Substitutions in a nanobody against an unannotated Lentimonas protein

The target was an unannotated protein, or possibly one domain of it, from an unclassified Lentimonas.

Target sequence: MISRGDMERRIDLSAAMTASLSFDWKAASLEGSDVFYVEIDDDGGGSNLQTIDAADINSAWARETIDLSGFAFGADMKIRFNGEMSGNGDFVYLDNIVIE

Starting nanobody, numbered sequentially along the chain: QVQLQESGGGLVQPGGSLRLSCAASGSISSINDMGWYRQDPGKGRELVALISRRGRTDYAGSVKGRFTISRDNAKNTVYLEMSSLKPEDTAVYYCNAPIREGDHPLKPFWGQGTQVTVSS

A model of the two together, with the target as the first chain:
Amino acid sequence: MISRGDMERRIDLSAAMTASLSFDWKAASLEGSDVFYVEIDDDGGGSNLQTIDAADINSAWARETIDLSGFAFGADMKIRFNGEMSGNGDFVYLDNIVIE
Amino acid sequence: QVQLQESGGGLVQPGGSLRLSCAASGSISSINDMGWYRQDPGKGRELVALISRRGRTDYAGSVKGRFTISRDNAKNTVYLEMSSLKPEDTAVYYCNAPIREGDHPLKPFWGQGTQVTVSS
């Protein structure tokens, strides 16, 4: 079980044949065991799409695109961004989150 | 084509041990986290264990202390060492990893599954 502060969005992909998740991100001041997860929960259960940790610290915004092929698309899917951060100055910033 | 292939499943007595392996092959630019999931027929997939590129591990509460995940980045392979197995651990075990194939977007790949059966 992974516990963290998180942001979750429910989406309906029941009419889709394909989908991708794209987002801008910037990891600032991550240290030690700080970790940030991108997860999907579909009709078959949840799984991890990506992890960002202290080795991924960047000084500029980056854009990630994840092909969601292979999940069971349904009406009650969830995309979750979870952070496990140790301090007040430890952040992953997110912008321009697109599912298409 | 990128593929994930599990091996090491089988029939074992309660209290027994098994070691699962999953190797990624193909044109791999990078592999993110690797994980083991399990599924009973008619039920949802359950995360069993996750290991990051740098070796950070996370476990489902039901397997903590009994299962150990590890990875060999040089071989693009993840392992699950299962001990003190219980009938409740009976399931199809799937390997999963988000993988960047060539210059394509990161994409989650799943293995075909390997059956673990714990029965007296």
């Amino acid at each position: 079980m992974i516990s963290r502060g998180d942001m979750e969005r429910r989406i309906d992909l029941s009419a889709a044949m394909t989908a991708s998740l794209s987002f801008d991100w910037k990891a600032a001041s991550l240290e030690g065991s700080d970790v940030f997860y991108v997860e999907i929960d579909d009709d078959g259960g949840g799984s991890n799409l990506q992890t960002i940790d202290a080795a991924d610290i960047n000084s500029a915004w980056a854009r990630e695109t994840i092909d969601l092929s292979g999940f069971a698309f349904g009406a009650d899917m969830k995309i979750r961004f979870n952070g496990e951060m140790s301090g007040n100055g430890d952040f992953v910033y997110l912008d321009n989150i697109v599912i298409e | 084509q990128v593929q994930l292939q599990e091996s090491g499943g089988g029939l074992v007595q309660p209290g027994g041990s098994l070691r699962l392996s999953c190797a990624a092959s193909g044109s791999i630019s990078s592999i993110n986290d690797m994980g083991w999931y399990r599924q009973d027929p008619g039920k949802g997939r359950e995360l069993v264990a996750l290991i990051s590129r740098r070796g950070r591990t996370d476990y489902a509460g039901s397997v903590k202390g009994r299962f150990t995940i590890s990875r060999d980045n040089a071989k693009n392979t993840v392992y699950l060492e299962m001990s003190s197995l219980k009938p409740e651990d009976t399931a199809v075990y799937y390997c999963n990893a988000p993988i960047r194939e060539g210059d394509h977007p990161l994409k989650p790949f799943w293995g075909q599954g390997t059956q673990v059966t714990v029965s007296s």

All structures and changes in binding described here came from computation, and none was measured.

Mutant 1. The CDR2 substitution p.Arg56Asn was computed to be unfavorable relative to the starting design, which remained the incumbent. The binder's Arg56 had donated a hydrogen bond to the backbone of target Ser33 and rested against target Val35. The mutant could not be placed reliably on the target, so its contacts were unknown. Asparagine may have been too short both to reach that loop and to cover the neighboring valine.

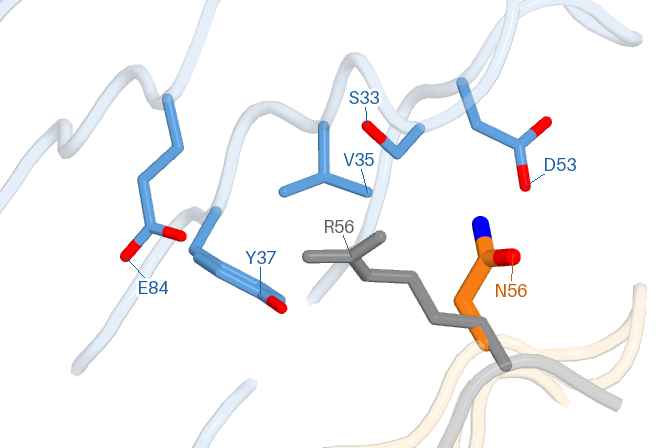
The p.Arg56Asn site, with the old side chain in gray, the new one in orange and target residues, including Ser33 and Val35, in blue. Each close-up shows one of several predicted models, with close polar atoms joined by dashes; some don't hold up in repeat predictions, and the text doesn't count them.

Mutant 2. With p.Leu50Met, also in CDR2, the design ranked about level with the incumbent, and leucine was retained. Both side chains lay against target Asn48. Exchanging a branched nonpolar residue for a flexible one of similar size apparently offered this polar neighbor nothing new.

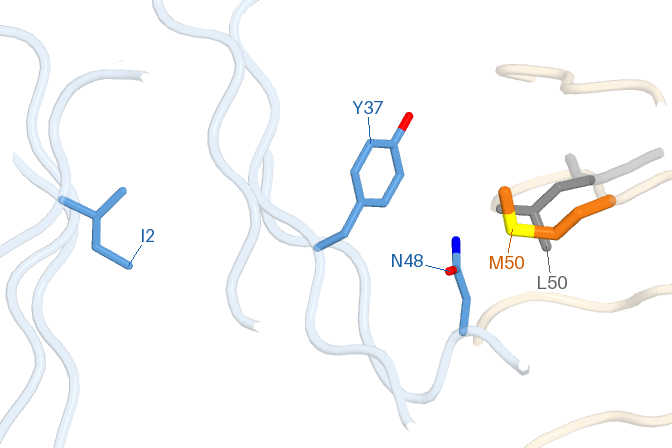
The p.Leu50Met substitution beside target Tyr37 and Asn48.

Mutant 3. Together, p.Pro105Gly and p.Leu106Val in CDR3 were expected to reduce affinity, and neither was kept. In the incumbent, Pro105 touched target Thr65, while Leu106 leaned on target Ile66 and formed main-chain hydrogen bonds with target Thr65 and Asp67. No dependable model of the mutant complex emerged. Glycine could have loosened a segment that needed to lie along this target strand, but its effect could not be separated from that of valine.

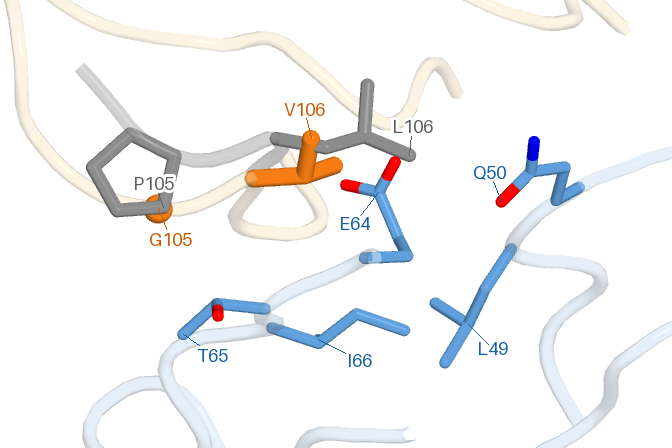
The p.Pro105Gly and p.Leu106Val substitutions near target Glu64, Thr65 and Ile66.

Mutant 4. The CDR2 pair p.Arg56Lys and p.Asp58Ile ranked lower than the incumbent and was discarded. Arg56 had engaged target Ser33 and Val35, whereas Asp58 only grazed target Tyr37. The mutant's binding mode was uncertain. Lysine preserved the positive charge but lacked arginine's flat, hydrogen-bonding guanidinium group, a loss that would also fit mutant 1. Isoleucine might equally have contributed.

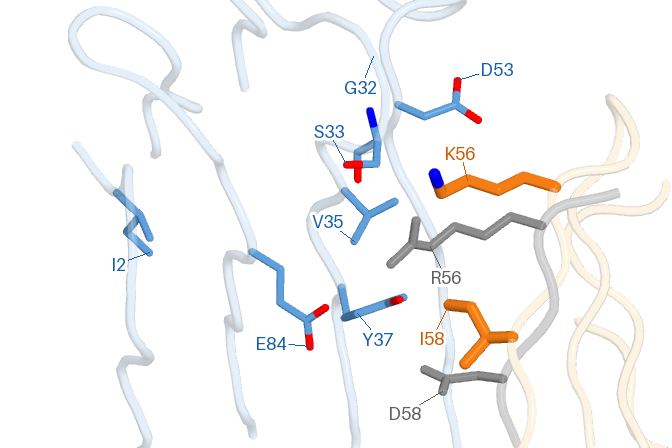
The p.Arg56Lys and p.Asp58Ile substitutions with target Ser33, Val35 and Tyr37.

Mutant 5. Combining p.Asp58Asn in CDR2 with p.Asn96Val in CDR3 was computed to be unfavorable, leaving the incumbent in place. The original residues were marginal to the interface, with Asp58 brushing target Tyr37 and Asn96 brushing target Asn48. Even so, the mutant had no trustworthy placement. Such slight contacts did not explain the result, and neither substitution could be singled out.

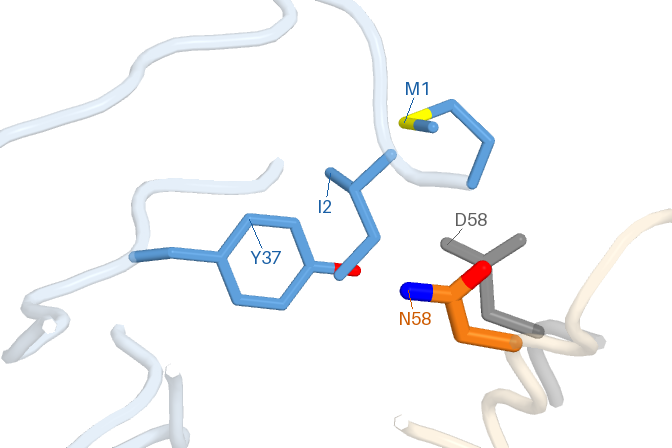
The p.Asp58Asn substitution near target Met1, Ile2 and Tyr37, with the mutant laid onto the earlier design's pose.

Mutant 6. Little change in affinity was expected from p.Asp33Asn in CDR1, and it was not adopted. The binder's Asp33 had hydrogen-bonded to target Asn48 and Thr51. Asparagine kept the bond to Asn48 and lost that to Thr51, while the binder's adjacent Asn32 gained a bond to the Thr51 backbone. The exchange may have evened out, and it suggested that a negative charge was dispensable here.

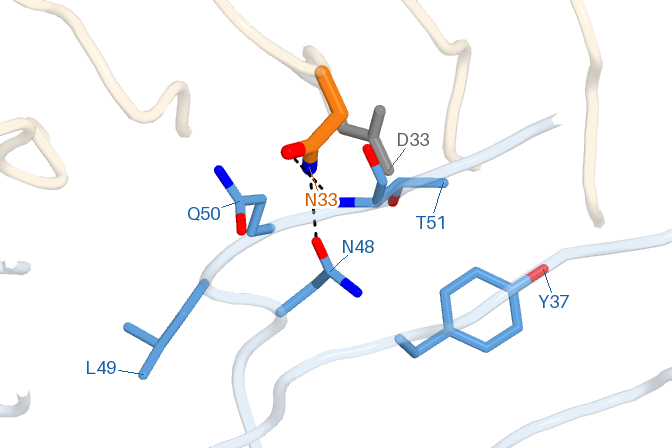
The p.Asp33Asn substitution facing target Asn48, Gln50 and Thr51.

Mutant 7. A design carrying p.Arg54Gly in CDR2 and p.Leu106Trp in CDR3 ranked lower, so both were dropped. Arg54 had formed a salt bridge with target Asp53 and contacted target Ala55, and Leu106 had lain along the target strand from Thr65 to Asp67. The mutant's position on the target remained unresolved. Glycine could not supply the salt bridge, and tryptophan may have crowded the strand, so either could have been responsible.

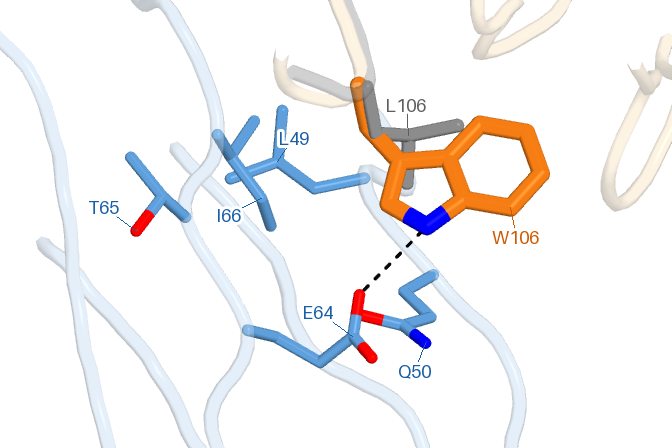
The p.Leu106Trp substitution near target Leu49, Thr65 and Ile66.

Mutant 8. The CDR3 substitution p.Pro98Met was expected to enhance affinity, and this mutant became the incumbent. Like proline, methionine contacted target Leu49. Its longer, flexible side chain may have fitted that hydrophobic surface more closely, although no new partner appeared to confirm this. The design advanced even though the model now placed the binder's Asp58 near the similarly charged target Glu84.

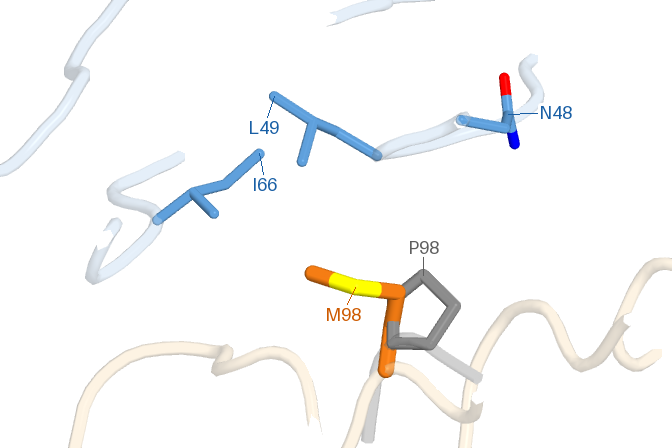
The p.Pro98Met substitution with target Asn48, Leu49 and Ile66.

Mutant 9. Added to the Met98 design, p.Pro105Tyr in CDR3 was computed to be roughly neutral and was not carried forward. Tyrosine touched target Thr65, just as proline had. The larger aromatic ring found no further partner, which probably explained why it brought no benefit.

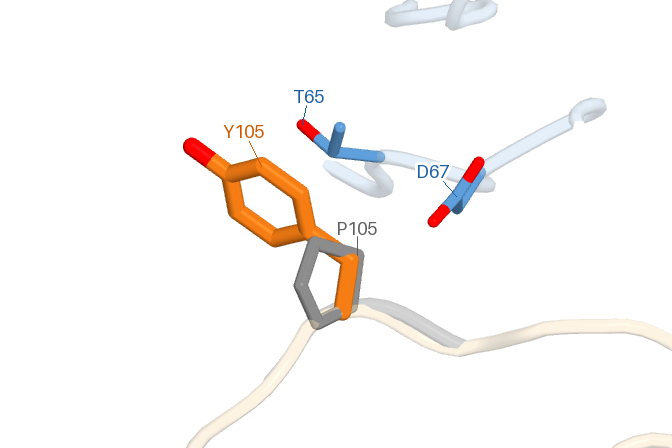
The p.Pro105Tyr substitution near target Thr65 and Asp67.

Mutant 10. With p.Leu50Asn in CDR2 and p.Leu106Pro in CDR3, the design ranked higher and replaced the incumbent. Leu50 had by then been touching target Tyr37 and Asn48, and asparagine kept only the Asn48 contact. Pro106 retained the main-chain hydrogen bond to target Asp67 but lost the one to Thr65, as suited a residue with no backbone NH, and also gave up the contact with Ile66. On either side of it, Pro105 gained contact with target Ile66 and Pro108 with target Ser69. Elsewhere, the binder's Asp33 lost its hydrogen bond to target Asn48, and Asp58 lost both a hydrogen bond it had acquired with target Tyr37 and its closeness to target Glu84. A stiffer, better-seated CDR3 or relief of that charge repulsion could have outweighed the losses, but neither substitution could be credited alone.

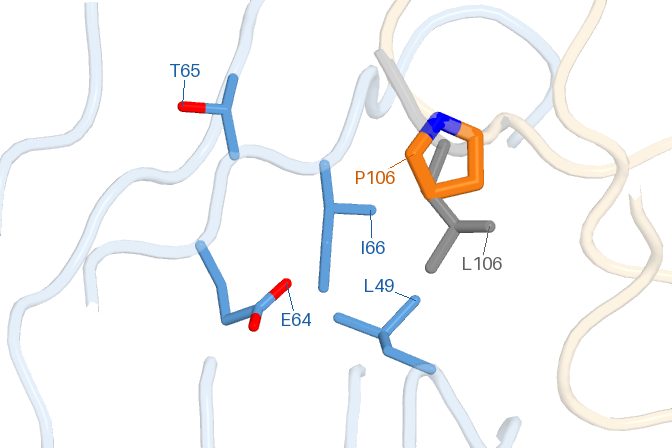
The p.Leu106Pro substitution alongside target Leu49, Thr65 and Ile66.

Mutant 11. For p.Pro106His in CDR3, the computed effect was about neutral, and Pro106 stayed. Histidine preserved the main-chain hydrogen bond to target Asp67, and the binder's Asp33 picked up a contact with target Thr51. Position 106 therefore seemed to act mainly through its backbone. The result also argued against proline's rigidity as the sole reason for the gain in mutant 10.

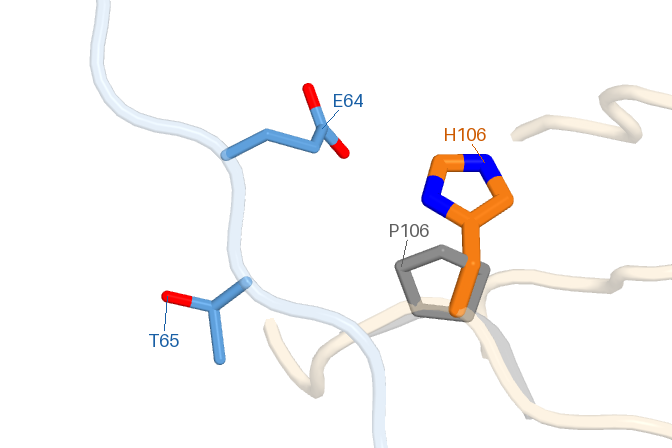
The p.Pro106His substitution near target Glu64 and Thr65.

Mutant 12. Affinity was expected to fall with p.Pro105Thr in CDR3, which was set aside. Proline had rested on target Thr65 and Ile66, and threonine touched both while extending to target Asp67. The broader contact did not account for the lower ranking. Proline's ring may have held the loop in a useful shape beside Pro106.

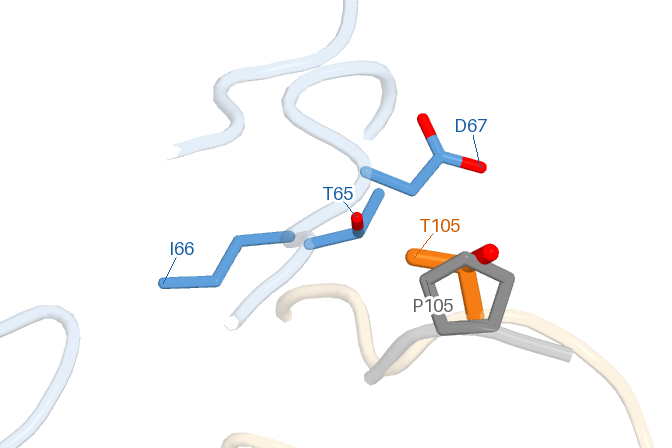
The p.Pro105Thr substitution against target Thr65, Ile66 and Asp67.

Mutant 13. Revisited in the design containing Asn50 and Pro106, p.Pro105Tyr ranked lower, and the incumbent stood. Tyrosine again contacted only target Thr65, whereas proline now reached target Ile66 as well. In mutant 9 there had been no such contact to lose, which could explain why the same substitution was neutral there. Taken with the threonine result, this suggested that both proline's fit and its shape mattered in this background.

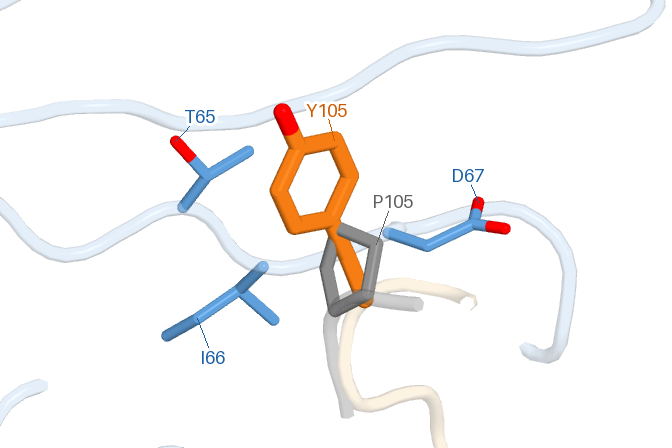
The p.Pro105Tyr substitution beside target Thr65, Ile66 and Asp67.

Mutant 14. The CDR2 substitution p.Asp58Arg was computed to be favorable and gave a new incumbent. Aspartate had made only glancing contact with target Tyr37. Arginine lay against that ring, formed a salt bridge with target Glu39 and hydrogen-bonded to target Asn48. The binder's Arg56 also gained a hydrogen bond to the backbone of target Asp34. A long, positive side chain appeared to suit this acidic sheet surface, where a short, negative one had little to offer.

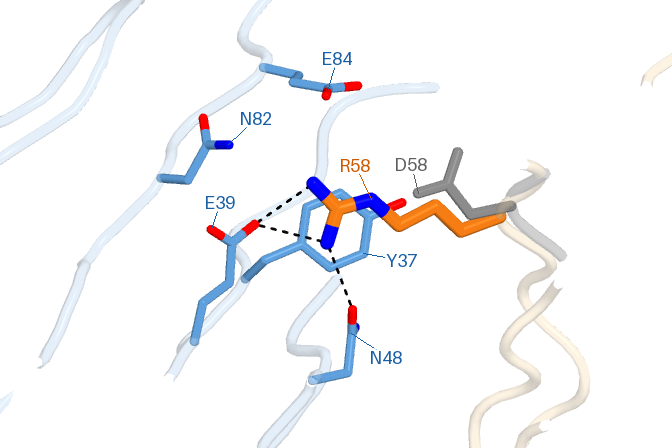
The p.Asp58Arg substitution among target Tyr37, Glu39, Asn48 and Glu84.

Mutant 15. At the same position, p.Arg58Phe was expected to reduce affinity, and arginine was kept. Phenylalanine maintained the contact with target Tyr37 but could form neither the salt bridge to Glu39 nor the hydrogen bond to Asn48. Covering the tyrosine was apparently not enough to replace those polar interactions.

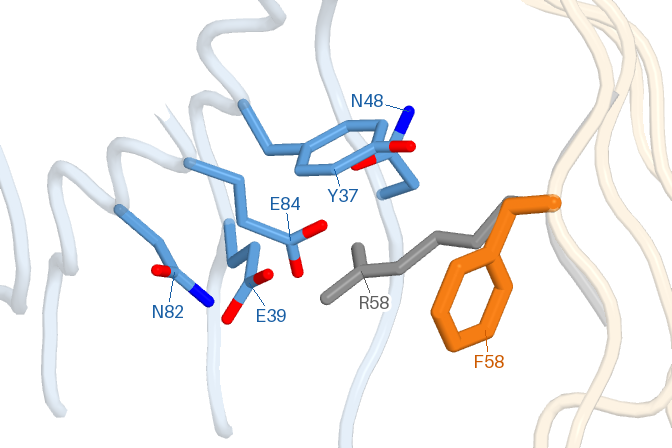
The p.Arg58Phe substitution with target Tyr37, Glu39 and Asn48.

Mutant 16. The design with p.Arg58Ser ranked lower than the incumbent and was not retained. Serine scarcely reached target Tyr37 and Asn48, and the salt bridge to Glu39 disappeared. The binder's Arg56 also lost its hydrogen bond to the backbone of target Asp34 and its contact with target Thr51. Polarity without length or positive charge seemed insufficient, and Arg58 may have helped to position Arg56 as well.

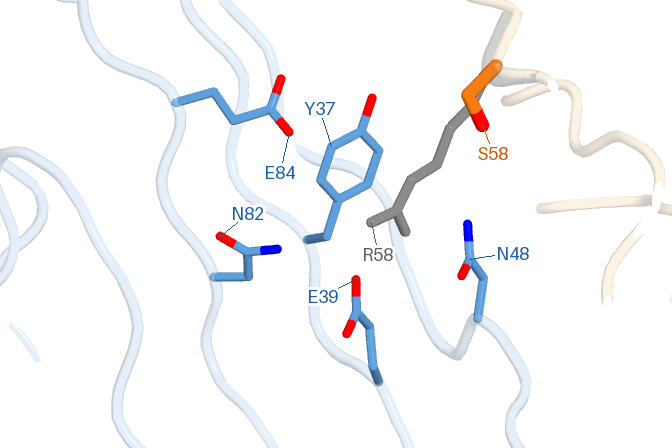
The p.Arg58Ser substitution near target Tyr37, Glu39 and Asn48.

The best design overall was mutant 14, which carried p.Leu50Asn, p.Asp58Arg, p.Pro98Met and p.Leu106Pro. It ranked far higher than the starting nanobody, and its interface was predicted with confidence.

Final sequence: QVQLQESGGGLVQPGGSLRLSCAASGSISSINDMGWYRQDPGKGRELVANISRRGRTRYAGSVKGRFTISRDNAKNTVYLEMSSLKPEDTAVYYCNAMIREGDHPPKPFWGQGTQVTVSS

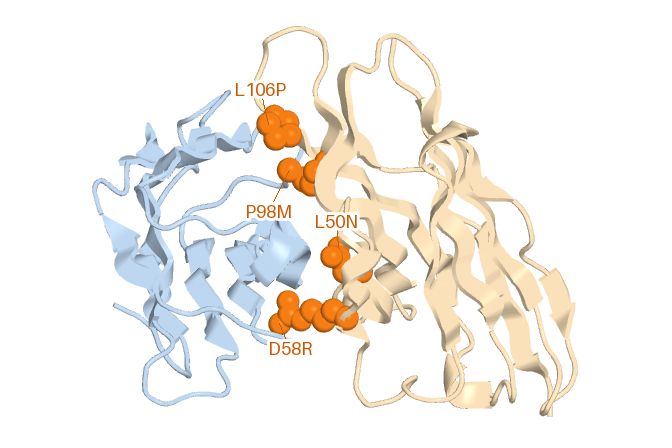
The whole final complex, with the target in pale blue, the binder in pale orange and the side chains that differ from the start as orange spheres.

Overall, the predictions favored a CDR2 rich in arginine against this acidic target. The clearest case was Arg58, which combined contact with target Tyr37, a salt bridge to Glu39 and a hydrogen bond to Asn48. Arg56 engaged the target backbone at Ser33 and Asp34. Arg54 paired with target Asp56 in the final model, although it was never changed alone. In CDR3, the predictions favored a flexible hydrophobic methionine at 98 against target Leu49, proline at 105 against target Thr65 and Ile66, and a backbone at 106 able to bond with target Asp67, which proline and histidine both provided. Binder position 33 accepted aspartate or asparagine, and position 50 tolerated leucine, methionine or, together with Pro106, asparagine.

Unvaried binder residues completed the modelled interface: framework Tyr37 and Arg45 met the target between Asp42 and Asn48, while Pro108 and Trp110 covered target Phe71. The predictions argued against aspartate, serine or phenylalanine in place of Arg58, against shortening Arg56 to asparagine, and against threonine or tyrosine at 105 once Asn50 and Pro106 were present.